Mutational analysis of a minibinder against a bacterial response regulator domain

The target was a bacterial protein containing a response regulatory domain.

Target sequence: MSDTSSIRILTVDDHKMFREGLAMVLATQPDMDLVAQATNGREAIQQFRQHRPDITLMDLQMPEMNGLQAMVAIRKEFPDAKIIILTTYESDVGDALKLGARAYLLKTQLDKELLGTIRAVQAGPGS

The starting design was a helical minibinder of 94 residues.

Starting sequence: DEEEIEEELEEEFEELKKLVKEIAKDKHVSKDKKIKLFLLFLKFAVAVQQLFKVIRKAEKGGGDEETEEEIEELIEEARRIAEKFMRLYRKLKQ

Modelled complex:
Amino acid sequence: MSDTSSIRILTVDDHKMFREGLAMVLATQPDMDLVAQATNGREAIQQFRQHRPDITLMDLQMPEMNGLQAMVAIRKEFPDAKIIILTTYESDVGDALKLGARAYLLKTQLDKELLGTIRAVQAGPGS
Amino acid sequence: DEEEIEEELEEEFEELKKLVKEIAKDKHVSKDKKIKLFLLFLKFAVAVQQLFKVIRKAEKGGGDEETEEEIEELIEEARRIAEKFMRLYRKLKQ
Repeated sequence: MSDTSSIRILTVDDHKMFREGLAMVLATQPDMDLVAQATNGREAIQQFRQHRPDITLMDLQMPEMNGLQAMVAIRKEFPDAKIIILTTYESDVGDALKLGARAYLLKTQLDKELLGTIRAVQAGPGS
Repeated sequence: DEEEIEEELEEEFEELKKLVKEIAKDKHVSKDKKIKLFLLFLKFAVAVQQLFKVIRKAEKGGGDEETEEEIEELIEEARRIAEKFMRLYRKLKQ
């Protein structure tokens, strides 16, 4: 049995409907494995430490600790973390990229861009 | 009224989820067609999530005409996505 190269994914979002929809889409992809879900920024850091995912899909707007704060904390401990920021508004994008996000996606465009972006970030040179 | 809309959309989400689970198990539906349906389901979830966020914001700060307009647009968006979902679902079952 050859080793599989499934992309191990952590999703972070505080809304159950979104997490369920996202999980169902990812489950259709044989090269993707949803290894953990988190509902807030602190939980995201804990789940990242525990699971060491290849890709983290991080909602930007969450209560208590927002996605940028969570990303900065994760990347301080794991400098090579590949984090894709999910956001509602384009105005949020500039800070995310400057702080080290590998990509951003508008939630309204996930139906067109989600799977390709995951694969592009996984395959990329790292920066 | 807004509570009634929220309940209605939550029920619709659960109904669409049942149909997604049915199609996931259907061996006669191609993977490409399953993915298209599931992406529409995700798009519906996003629209409902955004709507609920705007409703909560309006409850905190009091709604104005721009907020009411945004709510109406998001309801229409969610309904349009659900209709597109149902059109594809019916094609897949034929």

The site on the target was largely helical. It comprised a nonpolar stretch including Met17, Phe18, Gly21, Leu22, Met24, Val25 and Leu110, bordered by polar residues such as Asp13, His15, Glu20, Lys107 and Asp111. The binder faced it with its first two helices. All structures and binding effects described here were computed, and none was measured experimentally. Each mutant was compared with the baseline, the best design up to that point.

K21I+Q49E left predicted binding essentially unchanged. Ile21 lay against target Met24, as the lysine had. Binder Gln49 had formed hydrogen bonds with target Asp13, His15 and Lys107. Glutamate kept the His15 bond and formed a salt bridge with Lys107, but brought its charge close to target Asp13 and Asp59, so attraction and repulsion may have cancelled. The starting design remained the baseline.

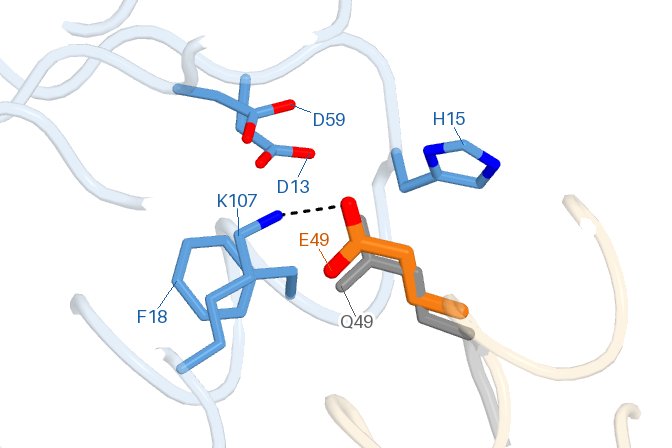
Q49E is shown with target Asp13, His15, Asp59 and Lys107, with the old side chain in gray, the new one in orange and target residues in blue. In every panel, a dashed line is a polar contact in that particular model; only those that persist from model to model count as bonds in the text.

K21R+F41H+L42R was predicted to bind far worse, and the model could not place it reliably on the target. In the baseline, binder Phe41 covered target Gly21 and Met24, while Leu42 sat among target Phe18, Gly21, Leu22, Val25 and Leu110. Burying a charged arginine in that nonpolar pocket was a likely cause, although the other mutations may have contributed.

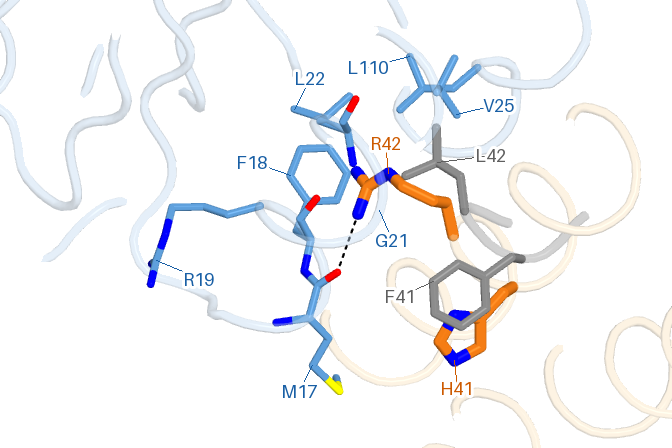
L42R and F41H are shown with target Phe18, Gly21, Leu22, Val25 and Leu110.

V20W+V46W also ranked far lower. Trp20 retained the valine's contact with target Met24. Binder Val46 had rested on target Phe18 and Lys107, and tryptophan extended further, to Leu86, Thr87 and Leu110, with a hydrogen bond to Thr88. However, binder Gln49 lost its bond to target Lys107, and binder Ile35 left target Thr28. The large rings may have disturbed the fit despite the added contacts.

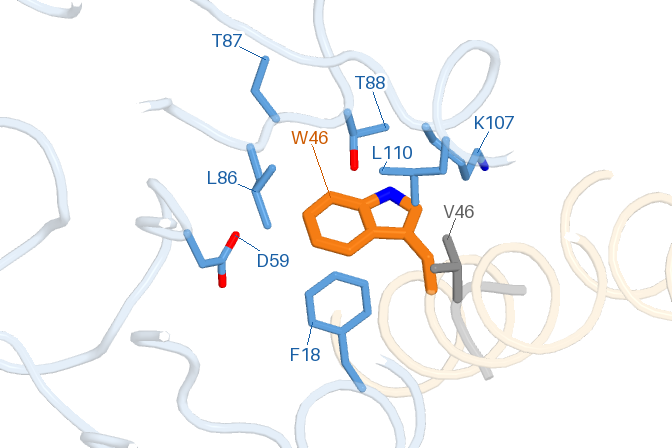
V46W is shown with target Phe18, Leu86, Thr87, Thr88, Lys107 and Leu110.

With K17S+Q49N+K53L, the modelled interaction got weaker. Ser17 replaced a salt bridge to target Glu20 with a hydrogen bond and lost contact with target Met24. The shorter Asn49 still bonded to target His15 and Lys107 but no longer to Asp13. Leu53 removed a positive charge near target Lys107, yet gave up packing on His15 and only grazed Thr88. These small losses plausibly added up.

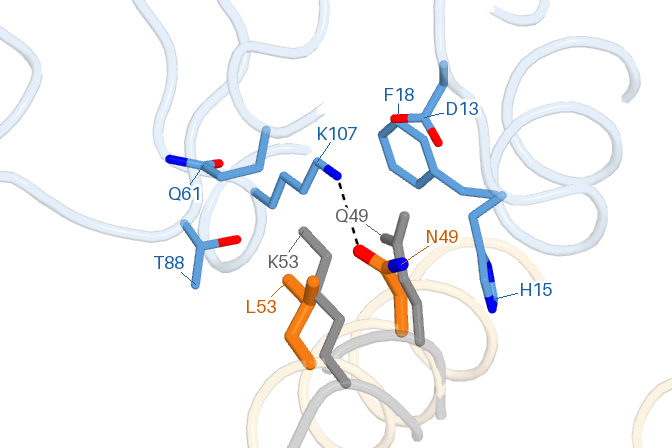
Q49N and K53L are shown with target Asp13, His15, Thr88 and Lys107.

I35V+L42A greatly reduced predicted binding. Val35 preserved the contact with target Thr28, whereas Ala42 touched only target Gly21 and no longer reached Phe18, Leu22, Val25 or Leu110. Binder Gln49 also lost its bond to target Lys107. An underfilled pocket was the most natural explanation.

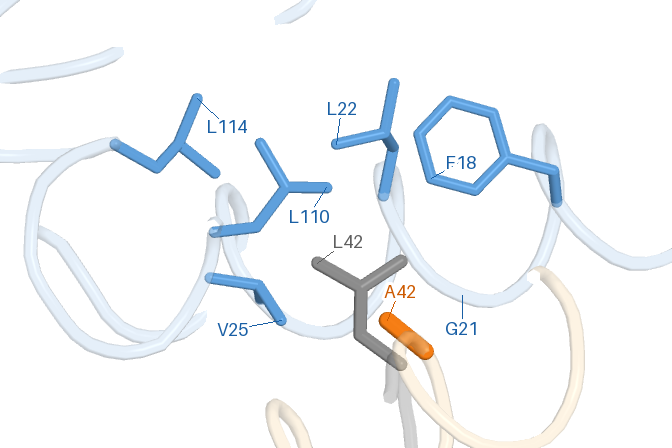
L42A is shown with target Phe18, Gly21, Leu22, Val25 and Leu110.

E2I+F41I+M86K was predicted to bind better. Binder positions 2 and 86 made no lasting contact with the target before or after mutation. Ile41 kept the phenylalanine's contact with target Met24 but not with Gly21. Binder Phe44 came to rest on target Met17, while binder Glu10 loosened from Met17, and binder Val20 and Lys21 from Met24. The smaller side chain may have let the helix settle differently, but the contacts did not clearly explain the gain. All three mutations entered the baseline.

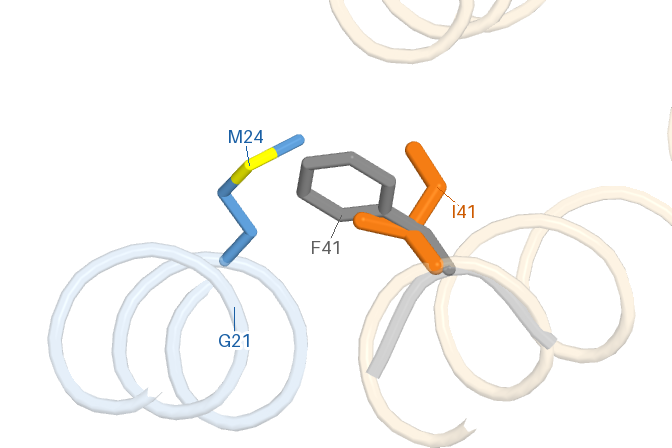
F41I is shown with target Gly21 and Met24.

V48L+Q49G+K53S was expected to be a weaker binder than this new baseline. Leu48 packed against target Met17 as valine had, and Ser53 removed the like-charge pairing with target Lys107 without making a contact of its own. Gly49 gave up the glutamine's hydrogen bonds to target Asp13 and Lys107 and its packing on His15 and Phe18. That loss, perhaps with glycine's tendency to destabilize helices, probably outweighed any electrostatic relief.

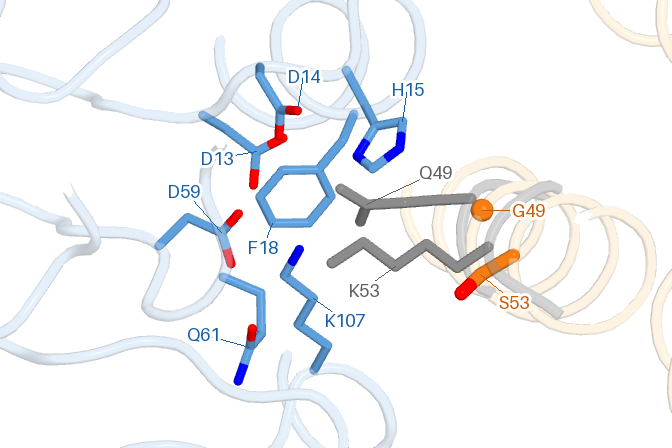
Q49G and K53S are shown with target Asp13, His15, Phe18 and Lys107.

Predicted binding was also reduced by I41G+F52L. Gly41 scarcely reached target Met24, and Leu52 lost the phenylalanine's marginal contact with target His15. Around Met24, binder Phe13 and Val20 gained contact while Lys17 and Phe38 lost it. Position 41 therefore appeared to benefit from a nonpolar side chain, although its effect was not isolated.

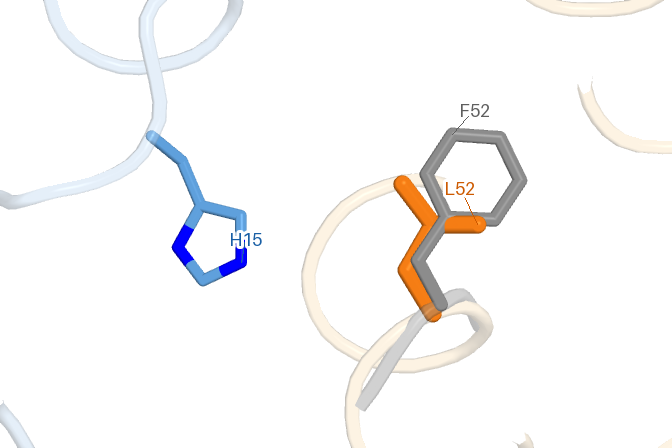
F52L is shown with target His15.

E10W+V46E+Q49N ranked far lower. Trp10 added packing on target Lys16 and Met17, and Glu46 kept the valine's contacts while forming a salt bridge with target Lys107. Asn49, however, only touched target His15, without the glutamine's hydrogen bonds. The salt bridge evidently did not compensate, possibly because it also placed a charge against the nonpolar ring of target Phe18.

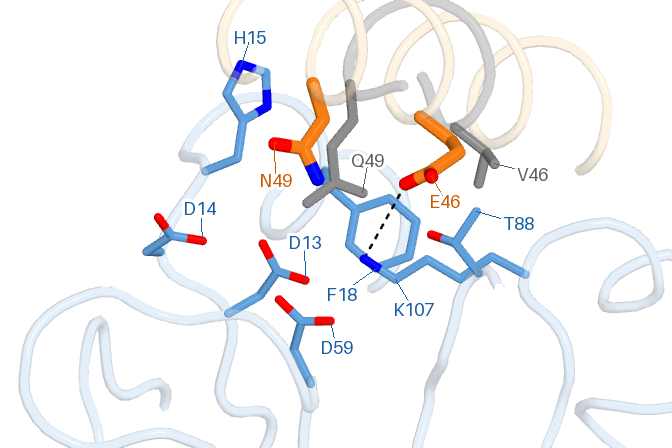
Q49N and V46E are shown with target Asp13, His15, Phe18 and Lys107.

L42Q+V48K+Q49L was predicted to bind much worse and yielded no trustworthy bound arrangement. It put a polar amide in place of the pocket-filling binder Leu42 and a charge where binder Val48 had met target Met17. It also removed the hydrogen-bonding group of binder Gln49. Each mutation opposed the local chemistry, and any could have contributed.

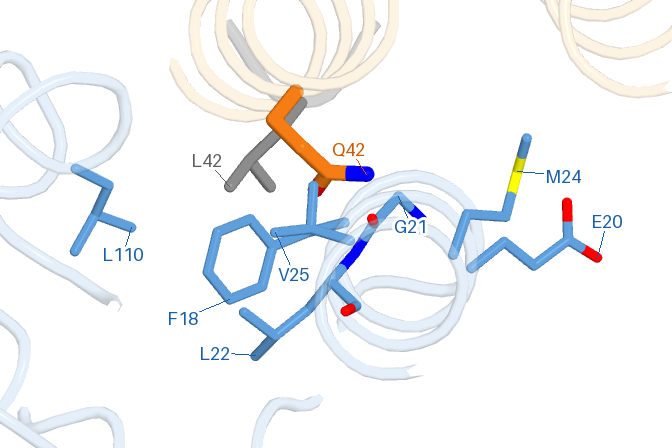
L42Q, overlaid on the earlier design's pose, is shown with target Phe18, Gly21, Leu22, Val25 and Leu110.

For F13W+V46W+Q50I, the modelled interaction was weaker. Trp13 kept the contacts with target Met17 and Glu20, reached Met24 and hydrogen-bonded to Glu20. Ile50 added target Lys107 to the existing contact with Thr88, and Trp46 again extended to target Leu86, Thr87 and Leu110. As in the earlier Trp46 mutant, binder Gln49 lost its bond to target Lys107, suggesting that bulk at position 46 disrupted the neighboring polar contacts.

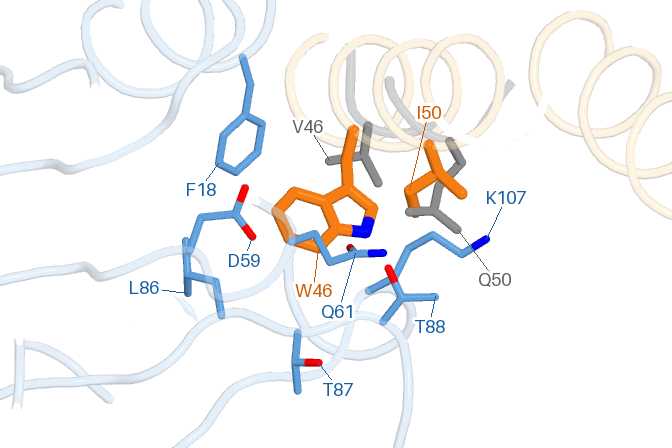
V46W and Q50I are shown with target Phe18, Leu86, Thr87, Thr88 and Lys107.

F38A+F52E improved predicted binding. Binder Phe38 had covered target Met24, Val25 and Thr28, whereas alanine touched only Val25, and binder Val20 regained contact with Met24. Glu52 formed a hydrogen bond with target His15, which the phenylalanine had merely brushed. The new bond, reduced crowding at position 38, or both could have accounted for the gain. Both mutations were carried into the baseline.

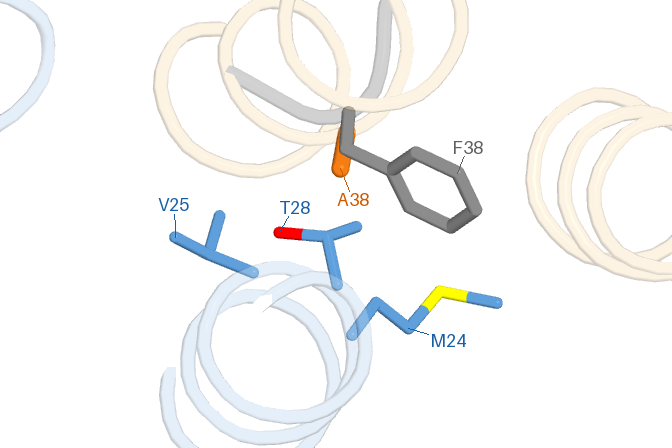
F38A is shown with target Met24, Val25 and Thr28.

E14R+K31D+A45S ranked about level with the updated baseline and was not retained. Arg14 removed a negative charge near target Glu20 but formed no stable contact. Asp31 lost only glancing contacts with target Thr28 and Pro30, and Ser45 lay against target Met17 as alanine had. The interface was little altered, consistent with the outcome.

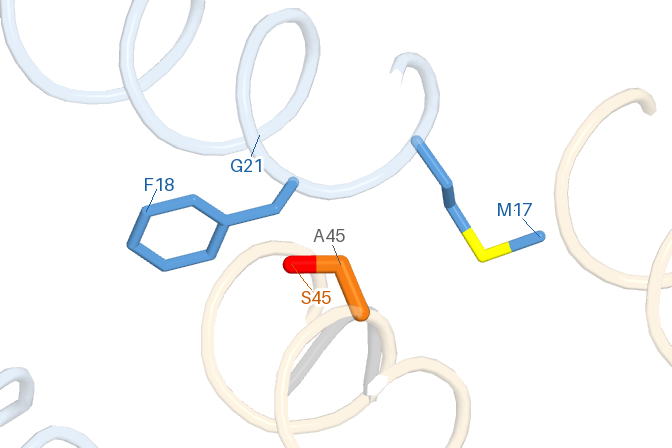
A45S is shown with target Met17, Phe18 and Gly21.

F13L+K17Y+L42W was expected to be a far weaker binder. Leu13 kept target Met17 but lost Glu20. Tyr17 exchanged the salt bridge to target Glu20 for a hydrogen bond and packed on Met17, Glu20 and Met24. Trp42 retained the leucine's pocket contacts and added target Leu114, but binder Ala38 and Phe44 lost their contacts with target Val25 and Met17, respectively. An oversized ring may have propped the helix away from the surface.

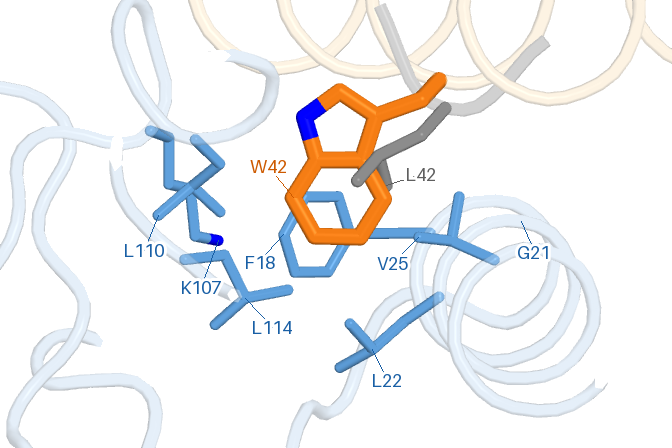
L42W is shown with target Phe18, Gly21, Leu22, Val25, Leu110 and Leu114.

L39I+L42R sharply reduced predicted binding. Ile39 stayed against target Asp111 but lost Val25. Arg42 lost target Phe18 and lay among Gly21, Leu22, Val25 and Leu110, with no salt bridge to offset its charge. Together with the other mutants at position 42, this suggested that the pocket required both nonpolar character and a size close to that of leucine.

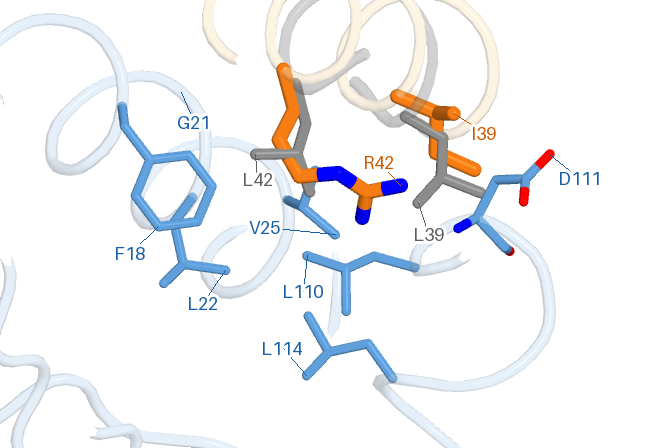
L42R and L39I are shown with target Phe18, Leu22, Val25, Leu110 and Asp111.

Predicted binding was effectively unchanged by F13Y+K43M+R56E, and the baseline was kept. Tyr13 remained on target Met17 and hydrogen-bonded to Glu20 in place of packing against it. Met43 traded a salt bridge with target Asp111 for packing on Thr108, Leu110 and Asp111. Binder position 56 had no persistent target contact in either form. The exchanges appeared to be of similar value.

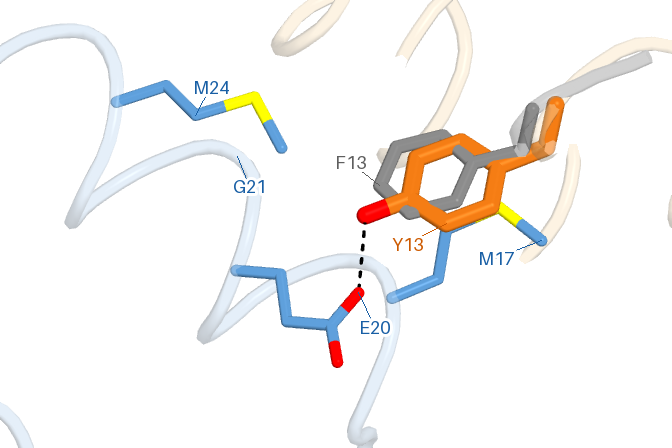
F13Y is shown with target Met17, Glu20, Gly21 and Met24.

F13L+E14K ranked lower. Leu13 again kept target Met17 and lost Glu20, while Lys14 removed the repulsion with Glu20 without gaining a partner. On target Met17, binder Glu10 gained contact and binder Phe44 lost it. Since a positive charge at position 14 had been tolerated earlier, loss of the aromatic ring at position 13 was the likelier cause.

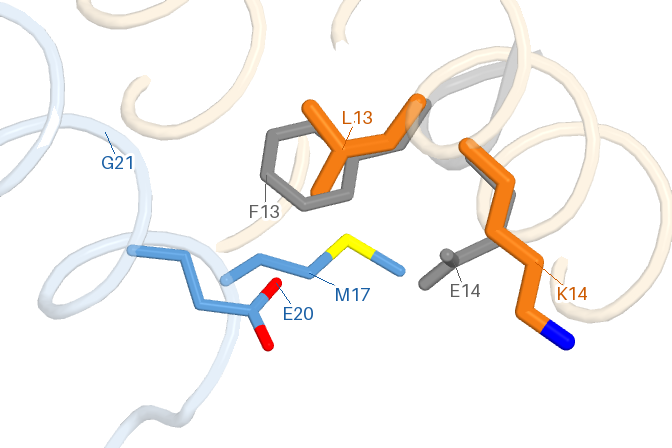
F13L and E14K are shown with target Met17, Glu20 and Gly21.

The best design overall carried E2I+F38A+F41I+F52E+M86K. It was predicted to bind far better than the starting design, and its interface was modelled with confidence.

Final sequence: DIEEIEEELEEEFEELKKLVKEIAKDKHVSKDKKIKLALLILKFAVAVQQLEKVIRKAEKGGGDEETEEEIEELIEEARRIAEKFKRLYRKLKQ

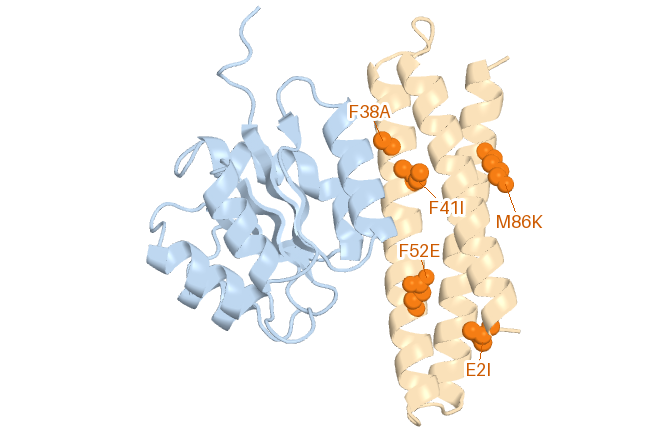
The final complex is shown with the target in pale blue, the binder in pale orange and side chains that differ from the start as orange spheres.

Because every mutant combined several mutations, the preferences of individual positions remained inferences. The predictions most consistently favored leucine at binder position 42, in the pocket formed by target Phe18, Gly21, Leu22, Val25 and Leu110. Every mutant with a smaller, larger, polar or charged residue there ranked far lower. They also favored a compact valine at position 46, beside target Phe18, and glutamine at position 49, long and polar enough to bridge target Asp13 and Lys107. Glutamate was tolerated at 49, whereas asparagine, glycine and leucine appeared only in lower-ranked mutants.

Around this core, the predictions favored phenylalanine or tyrosine at binder position 13 against target Met17, modest nonpolar side chains at 38 and 41 against target Val25 and Met24, and lysine at 17 paired with target Glu20. Glutamate at 52, bonded to target His15, accompanied one of the gains, and position 43 accepted lysine or methionine beside target Asp111. The changes to avoid, on this computed evidence, were charge on the nonpolar patch, glycine in the contacting helix, and tryptophan at 42 or 46, where extra contacts came with weaker predicted binding.